The site on this bacterial chorismate mutase domain-containing protein poses a mixed chemical problem: hydrophobic side chains on its helices lie among lysines and arginines, beside a loop with exposed backbone. A binder has to cover the greasy patches while giving the polar groups suitable partners.

Target: MSKKELSNLRNQINKLDEKLFSMIFKRMNIAKKIGEIKVQHNMEITNSDRENELIKHILGLPDNNLDQGEIESIYKLFFSISKKRQDYNK

Starting minibinder, 90 residues: GITKEEVLQNLEFAEQYIEESFKGIKNIGYQMIKFDLLDAIDDLKAALEKATTQEQYDSVQQALEQLMPIVEDVLAEEEADRLEEELENQ

Predicted complex (target, then binder):
Amino acid sequence: MSKKELSNLRNQINKLDEKLFSMIFKRMNIAKKIGEIKVQHNMEITNSDRENELIKHILGLPDNNLDQGEIESIYKLFFSISKKRQDYNK
Amino acid sequence: GITKEEVLQNLEFAEQYIEESFKGIKNIGYQMIKFDLLDAIDDLKAALEKATTQEQYDSVQQALEQLMPIVEDVLAEEEADRLEEELENQ
Repeated sequence: MSKKELSNLRNQINKLDEKLFSMIFKRMNIAKKIGEIKVQHNMEITNSDRENELIKHILGLPDNNLDQGEIESIYKLFFSISKKRQDYNK
Repeated sequence: GITKEEVLQNLEFAEQYIEESFKGIKNIGYQMIKFDLLDAIDDLKAALEKATTQEQYDSVQQALEQLMPIVEDVLAEEEADRLEEELENQ
């Protein structure tokens, strides 16, 4: 593998990372807006079965190289951060 | 004023609208945002189930009316991202 080929792969990884974090930021902004609505109307944040549905969906994606524990850890972190952005009373 | 049954019907229509509008979107980040939006609908349904006053019915309905523009903004962002990606691949 040439130095040029390695450099190109590193650039591709960097671009993928930027897209990944851009989507994380969009999701956090949506969570914040949802939280503002819930605070305005004095509504509770609940746990739902939809978290498990998403984890099962991710587990079934083609080209998945991650095990269930790794996927659960990643998703639980994202969900935890999203719920923190929704919770204005802490 | 709006009835509890009418608010419930509006929540169910919104849920189906979200499900149908995100159907076929392959970007997993937007599918994760879909689940955040559906979680918000679930929270509104839970609030409606406990509601006993006209003021509470109105509040759930108003929260739904504030949520739906956010749904539309997300769908517009997904369309813009998808078109931009297509242009980059030309």

All structures and outcomes here are computed, and none has been checked by experiment. Substitutions always refer to the binder, and carry forward only when a trial beats the running best.

## Trial 1

In binder helix 2, p.Met32Leu replaces a methionine lying against target Arg27, Leu54, Tyr75 and Phe78, and p.Leu37Phe a leucine grazing target Ile30 and Ile34. Predicted binding is essentially unchanged. Phe37 settles onto both isoleucines while Leu32 loses target Phe78, so gain and loss may cancel.

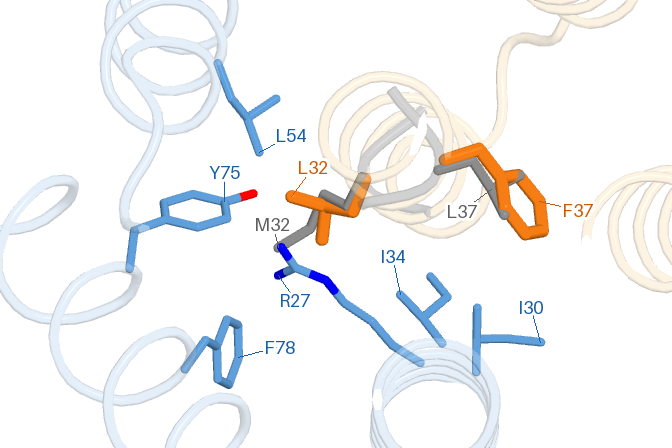
p.Met32Leu and p.Leu37Phe near target Arg27, Ile30, Ile34 and Phe78, with old side chains gray, new ones orange and target residues blue. These views use one predicted model apiece and draw its polar contacts as dashes; the text counts only contacts that most of the models share.

## Trial 2

The substitution p.Phe35His changes a ring resting on target Arg50, Glu53 and Leu54. With it come p.Ala47Met and p.Ala63Lys, at alanines touching target Met43. The design comes out behind in the prediction. His35 keeps only Arg50, and both enlarged side chains leave Met43, suggesting poorer hydrophobic coverage in two places.

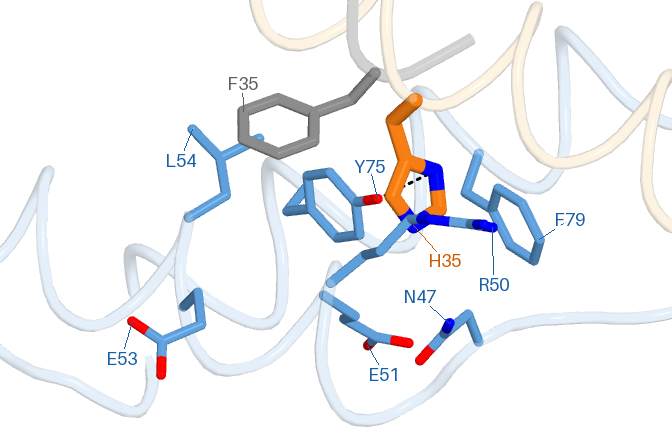
p.Phe35His beside target Arg50, Glu53 and Leu54.

## Trial 3

Here p.Tyr30Trp replaces a tyrosine that contacts target Met23 and hydrogen-bonds to target Lys26, while p.Ala63Leu enlarges a helix 3 alanine against target His41 and Met43. The pair is predicted to diminish binding. Trp30 loses the hydrogen bond. Leu63 adds target Ile37, but its binder neighbours lose contacts, possibly through crowding.

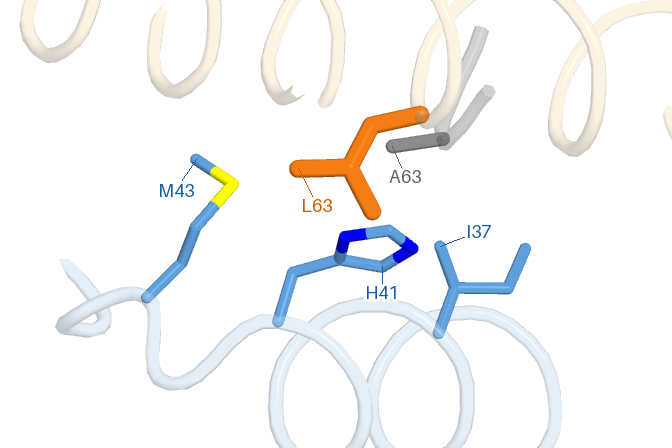
p.Ala63Leu with target Ile37, His41 and Met43.

## Trial 4

In helix 2, p.Asp36Leu removes a salt bridge to target Arg27, and p.Ala47Thr alters a contact with target Met43. This design is predicted to bind more tightly and becomes the running best. Leu36 meets target Ile30, Ala31 and Ile34, while Thr47 keeps Met43 and hydrogen-bonds to the backbone of target Glu44. Covering a nonpolar patch, securing the loop, or both could explain the gain.

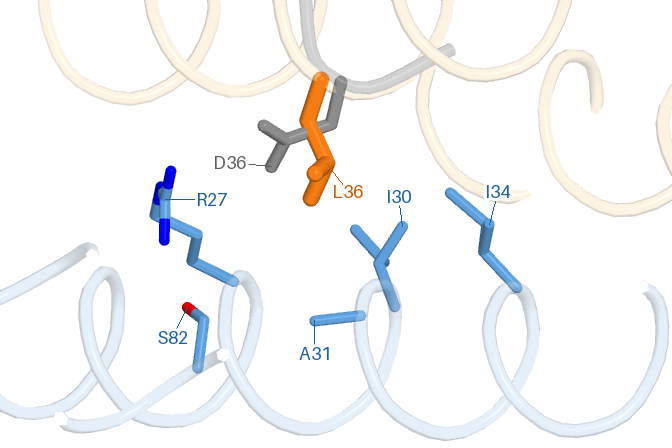
p.Asp36Leu among target Arg27, Ile30, Ala31 and Ile34.

## Trial 5

This trial combines p.Asp39Glu, at a hydrogen bond to target Ser48, with p.Leu44Phe and p.Leu67Asn, at leucines touching target Met43 and Ile34 respectively. The prediction comes out level. Phe44 adds target Ile37, perhaps offsetting Asn67's looser fit and a Glu39 that loses the hydrogen bond and approaches the like-charged target Glu51.

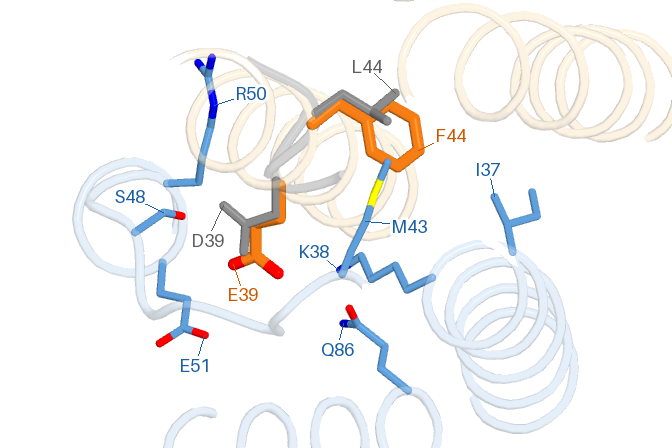
p.Asp39Glu and p.Leu44Phe near target Ile37, Met43, Ser48 and Glu51.

## Trial 6

A binder loop residue brushing target Met23 changes through p.Asn27Phe, and p.Asp39Ile replaces the aspartate contacting target Ser48 and Arg50. Predicted binding stays about the same. Phe27 finds no lasting partner, and Ile39 retains only Arg50. Binder Asp42 takes over hydrogen bonding to Ser48, which may compensate.

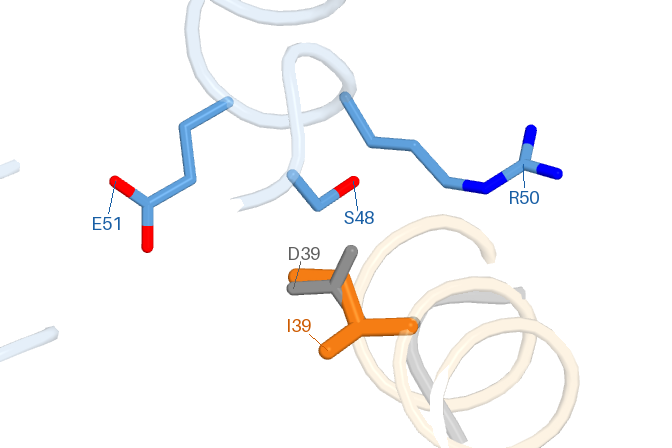
p.Asp39Ile beside target Ser48, Arg50 and Glu51.

## Trial 7

In helix 3, p.Glu77Arg reverses a charge at the fringe of target Lys26, and p.Glu88Asp shortens an acid paired with target Lys15. There is no appreciable change in predicted binding. Neither new residue holds a contact, suggesting that these outlying interactions contribute little.

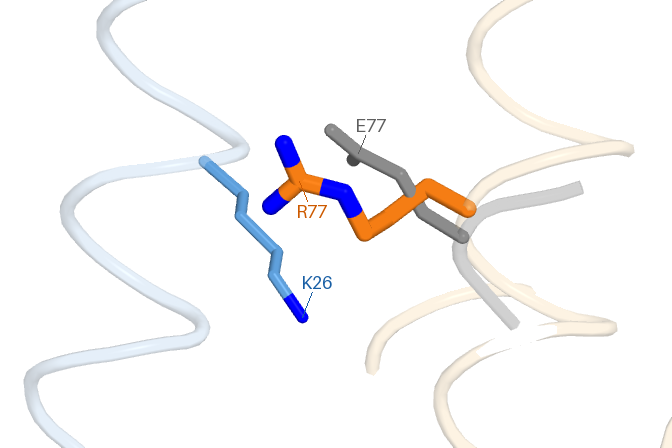
p.Glu77Arg near target Lys26.

## Trial 8

The substitution p.Glu15Gln neutralizes helix 1's salt bridge partner for target Arg50, while p.Glu77Lys replaces the acid skimming target Lys26. The design ties in the prediction. Gln15 only grazes Arg50 and Lys77 lies against Lys26, so the salt bridge looks dispensable.

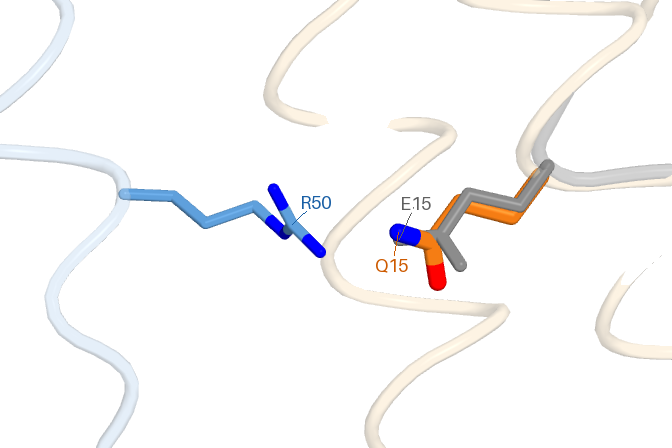
p.Glu15Gln near target Arg50.

## Trial 9

Three helix 2 residues change: p.Gln31Ile, in light contact with target His57; p.Met32Gln, against target Leu54 and Phe78; and p.Phe35Tyr, over target Arg50, Glu53 and Leu54. Together they are predicted to stabilize the complex, and all carry forward.

Ile31 now rests on His57. Gln32 hydrogen-bonds to target Arg27 while touching Leu54 and Tyr75, and Tyr35 keeps the ring's contacts and adds a hydrogen bond to His57. Packing combined with polar tips plausibly suits this mixed surface, though no single substitution can be credited.

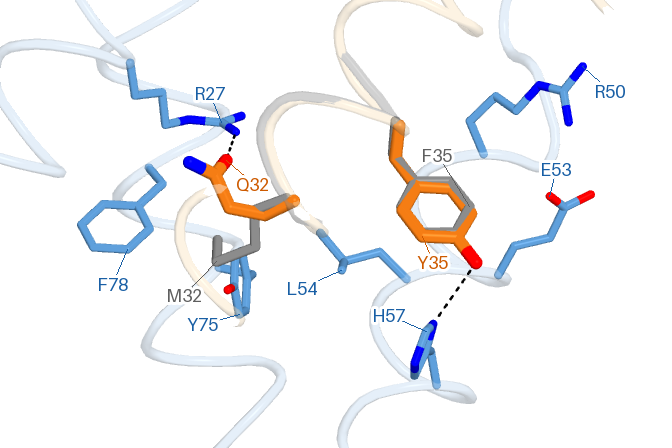
p.Met32Gln and p.Phe35Tyr with target Arg27, Arg50, Leu54, His57 and Tyr75.

## Trial 10

Here p.Asp39Glu, p.Ser59His and p.Asp81Glu enlarge the polar partners of target Ser48, His41 and Lys26 respectively. Predicted binding holds steady. His59 and Glu81 preserve the old interactions, whereas Glu39 loses Ser48 and nears target Glu51, apparently at little net cost.

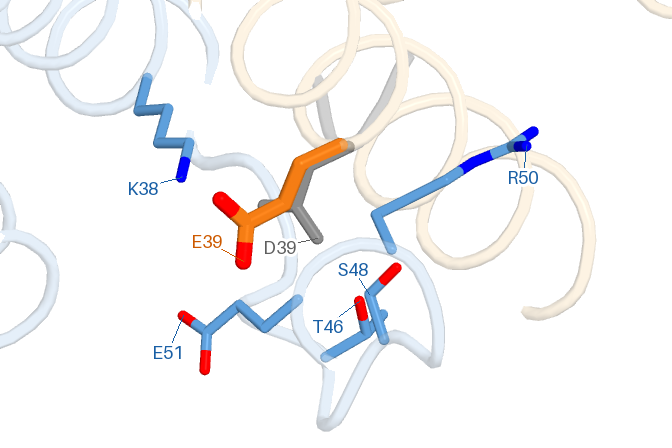
p.Asp39Glu beside target Ser48, Arg50 and Glu51.

## Trial 11

Three side chains shrink: p.Thr47Ser at target Met43 and Glu44, p.Gln66Asn at target Ile37 and His41, and p.Glu88Asp at the edge of target Lys19. The result is neither ahead nor behind in the prediction. Asp88 has no stable contact, but Ser47 and Asn66 retain their packing and hydrogen bonds, which probably explains the tolerance.

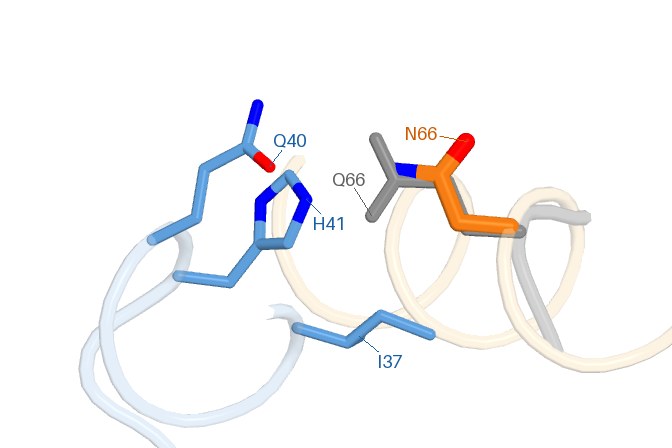
p.Gln66Asn with target Ile37, Gln40 and His41.

## Trial 12

At the start of helix 2, p.Ile28Pro replaces a residue lying on target Ile58 and Leu61, while p.Leu37Phe again enlarges the leucine grazing target Ile30 and Ile34. The pair is predicted to boost binding and joins the running best.

The Pro28 backbone hydrogen-bonds to target Tyr75, and binder Ile31 takes over Ile58 and Leu61. Phe37 covers Ile30 and Ile34 as binder Leu36 leaves them. Proline often suits a helix's first turn, and Phe37 brought no net gain in trial 1, so Pro28 may matter more, although the backgrounds differ.

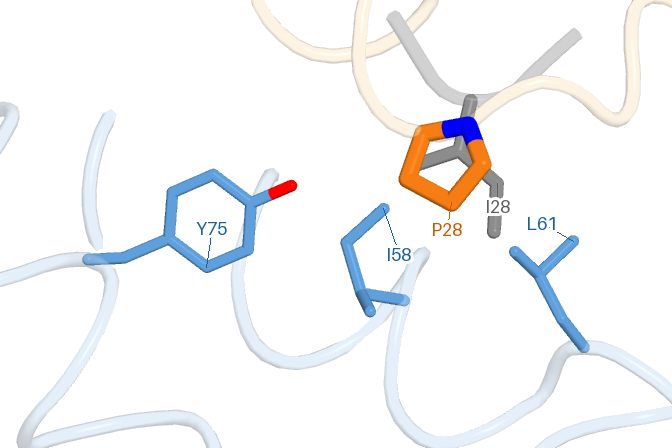
p.Ile28Pro near target Ile58, Leu61 and Tyr75.

## Trial 13

The substitution p.Ile31Asn puts an amide where isoleucine spans target His57, Ile58 and Leu61, and p.Leu36Ala trims a leucine now against target Arg27. Predicted binding is sharply reduced. Asn31 keeps only His57, Ala36 merely brushes target Ile34, and binder Tyr35 loses its hydrogen bond. Lost hydrophobic burial at either or both positions is the likely cause.

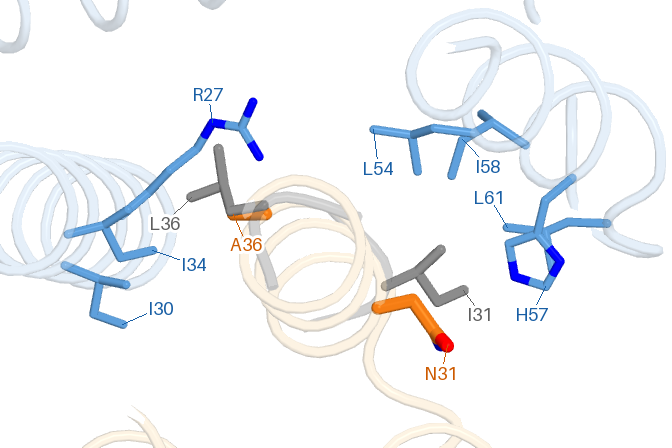
p.Ile31Asn and p.Leu36Ala with target Arg27, Ile34, His57, Ile58 and Leu61.

## Trial 14

Here p.Asn27Lys alters the loop residue skimming target Met23, and p.Tyr35His replaces the ring contacting target Arg50, Glu53, Leu54 and His57. The design is predicted to bind far more weakly. Lys27 has no steady partner, and His35 holds only Arg50, albeit with a hydrogen bond to its backbone. As in trial 2, histidine seems too small and polar for this surface, though neither trial isolates it.

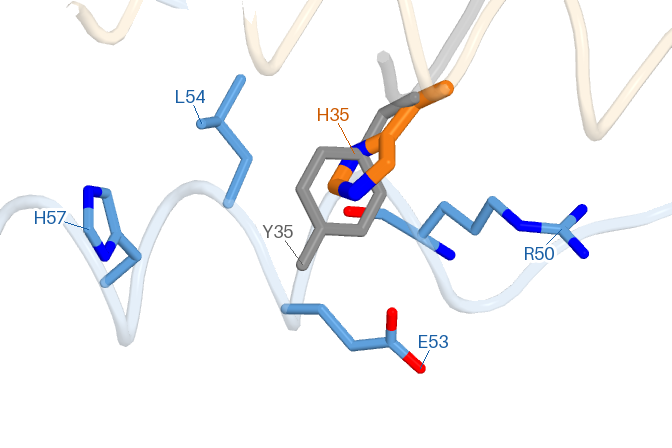
p.Tyr35His among target Arg50, Glu53, Leu54 and His57.

## Trial 15

The substitutions p.Glu19Lys in helix 1 and p.Lys26Leu in the following loop change residues that scarcely reach target Arg50 and Leu61 respectively. Predicted binding is effectively unchanged. Leu26 remains marginal, and binder Lys19 brings a positive charge near Arg50, where solvent may soften the repulsion.

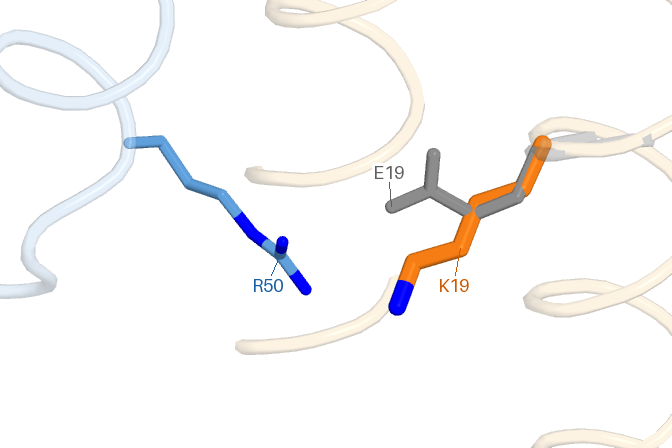
p.Glu19Lys near target Arg50.

## Trial 16

The reversion p.Pro28Ile, at the backbone hydrogen bond to target Tyr75, comes with p.Gln32Asn, at the hydrogen bond to target Arg27, and p.Glu77Gln, at what is now a salt bridge to target Lys26. The set is predicted to destabilize the complex.

Asn32 keeps its partners, while Gln77 loses the salt bridge. Ile28 reclaims target Ile58 and Leu61 from binder Ile31, and binder Tyr35 loses its bond to target His57. This fits a role for proline in seating helix 2, without proving it.

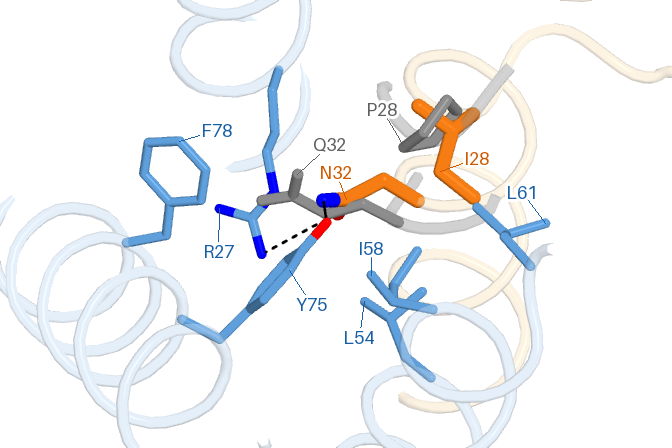
p.Gln32Asn and p.Pro28Ile with target Arg27, Ile58, Leu61 and Tyr75.

## Trial 17

Alongside p.Glu19Met, at the margin of target Arg50, p.Asp43Asn neutralizes an acid that pairs with target Lys38 and hydrogen-bonds to target Thr46. The prediction is about even. Met19 makes no lasting contact. Asn43 loses the salt bridge but keeps both bonds to Thr46, which may matter more than the charge.

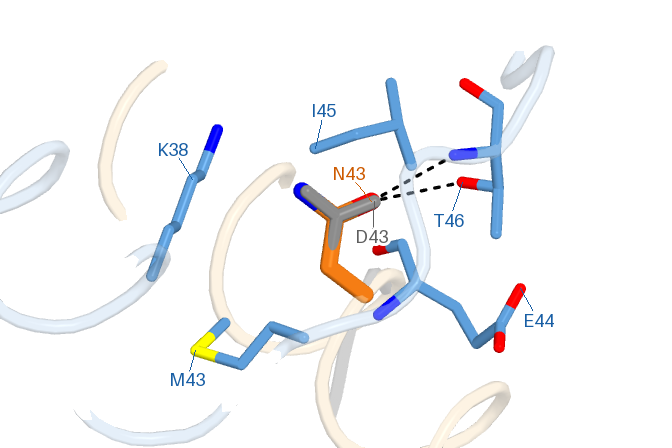
p.Asp43Asn beside target Lys38, Glu44 and Thr46.

## Trial 18

Here p.Glu15Lys reverses the charge paired with target Arg50, and p.Gln32Asn shortens the amide contacting target Arg27, Leu54 and Tyr75. Predicted binding hardly moves. Asn32 retains all three partners, and Lys15 seems tolerated near Arg50. That points away from Asn32 as the cause of the loss in trial 16.

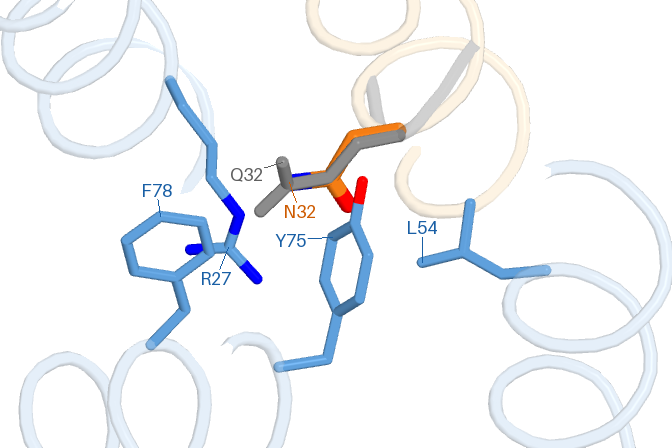
p.Gln32Asn with target Arg27, Leu54 and Tyr75.

## Trial 19

This trial joins p.Tyr30Met, at target Met23 and Lys26, with p.Asp39Glu, at target Lys38, Ser48 and Arg50, and p.Ala46Leu, at target Glu44. Predicted binding is reduced. Leu46 adds target Thr46, but Met30 only skims its partners, Glu39 loses Lys38 and Ser48, and two helix 3 salt bridges disappear. Since Glu39 was tolerated earlier, losing the tyrosine is a plausible cause, as in trial 3.

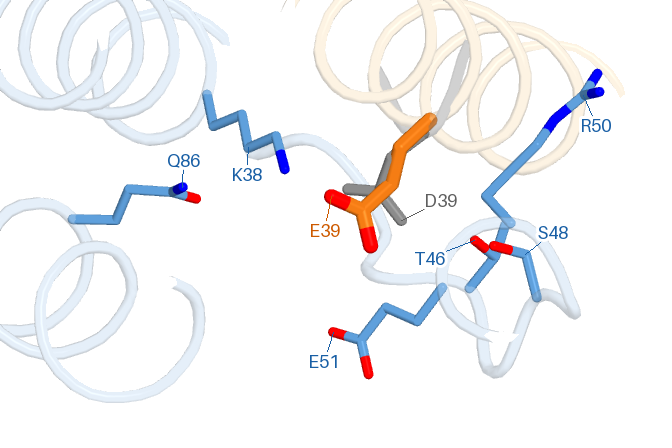
p.Asp39Glu near target Lys38, Ser48, Arg50 and Glu51.

## What the predictions favor

The overall best is the trial 12 design, predicted to bind far more tightly than the start. It carries p.Ile28Pro, p.Gln31Ile, p.Met32Gln, p.Phe35Tyr, p.Asp36Leu, p.Leu37Phe and p.Ala47Thr.

Final sequence: GITKEEVLQNLEFAEQYIEESFKGIKNPGYIQIKYLFLDAIDDLKATLEKATTQEQYDSVQQALEQLMPIVEDVLAEEEADRLEEELENQ

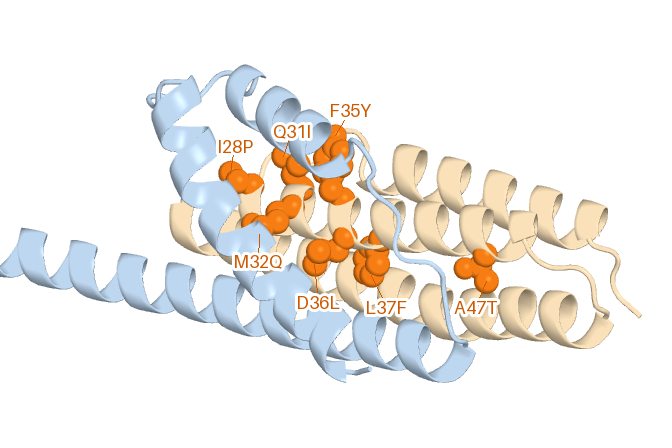
The final complex, with the target pale blue, the binder pale orange and side chains that differ from the start as orange spheres.

Binder helix 2 carries most of the interface. Because substitutions came in groups, individual preferences are inferences. The predictions favor proline at 28, a branched hydrophobic residue at 31 for target His57, Ile58 and Leu61, and tyrosine at 35 reaching from target Arg50 to His57. They also favor an amide at 32 and leucine at 36 beside target Arg27, and accommodate phenylalanine at 37 over target Ile30 and Ile34. Binder Tyr30 appears worth keeping for its hydrogen bond to target Lys26.

Along the target loop, small hydrogen-bonding side chains fit: aspartate or asparagine at binder position 43, and threonine or serine at 47. Charge changes at binder positions 15 and 19 make little predicted difference. The changes to avoid are those recurring in, or most strongly tied to, weaker predicted binding: histidine at 35, a polar residue at 31 together with a trimmed 36, replacement of Tyr30, and bulky side chains at 63.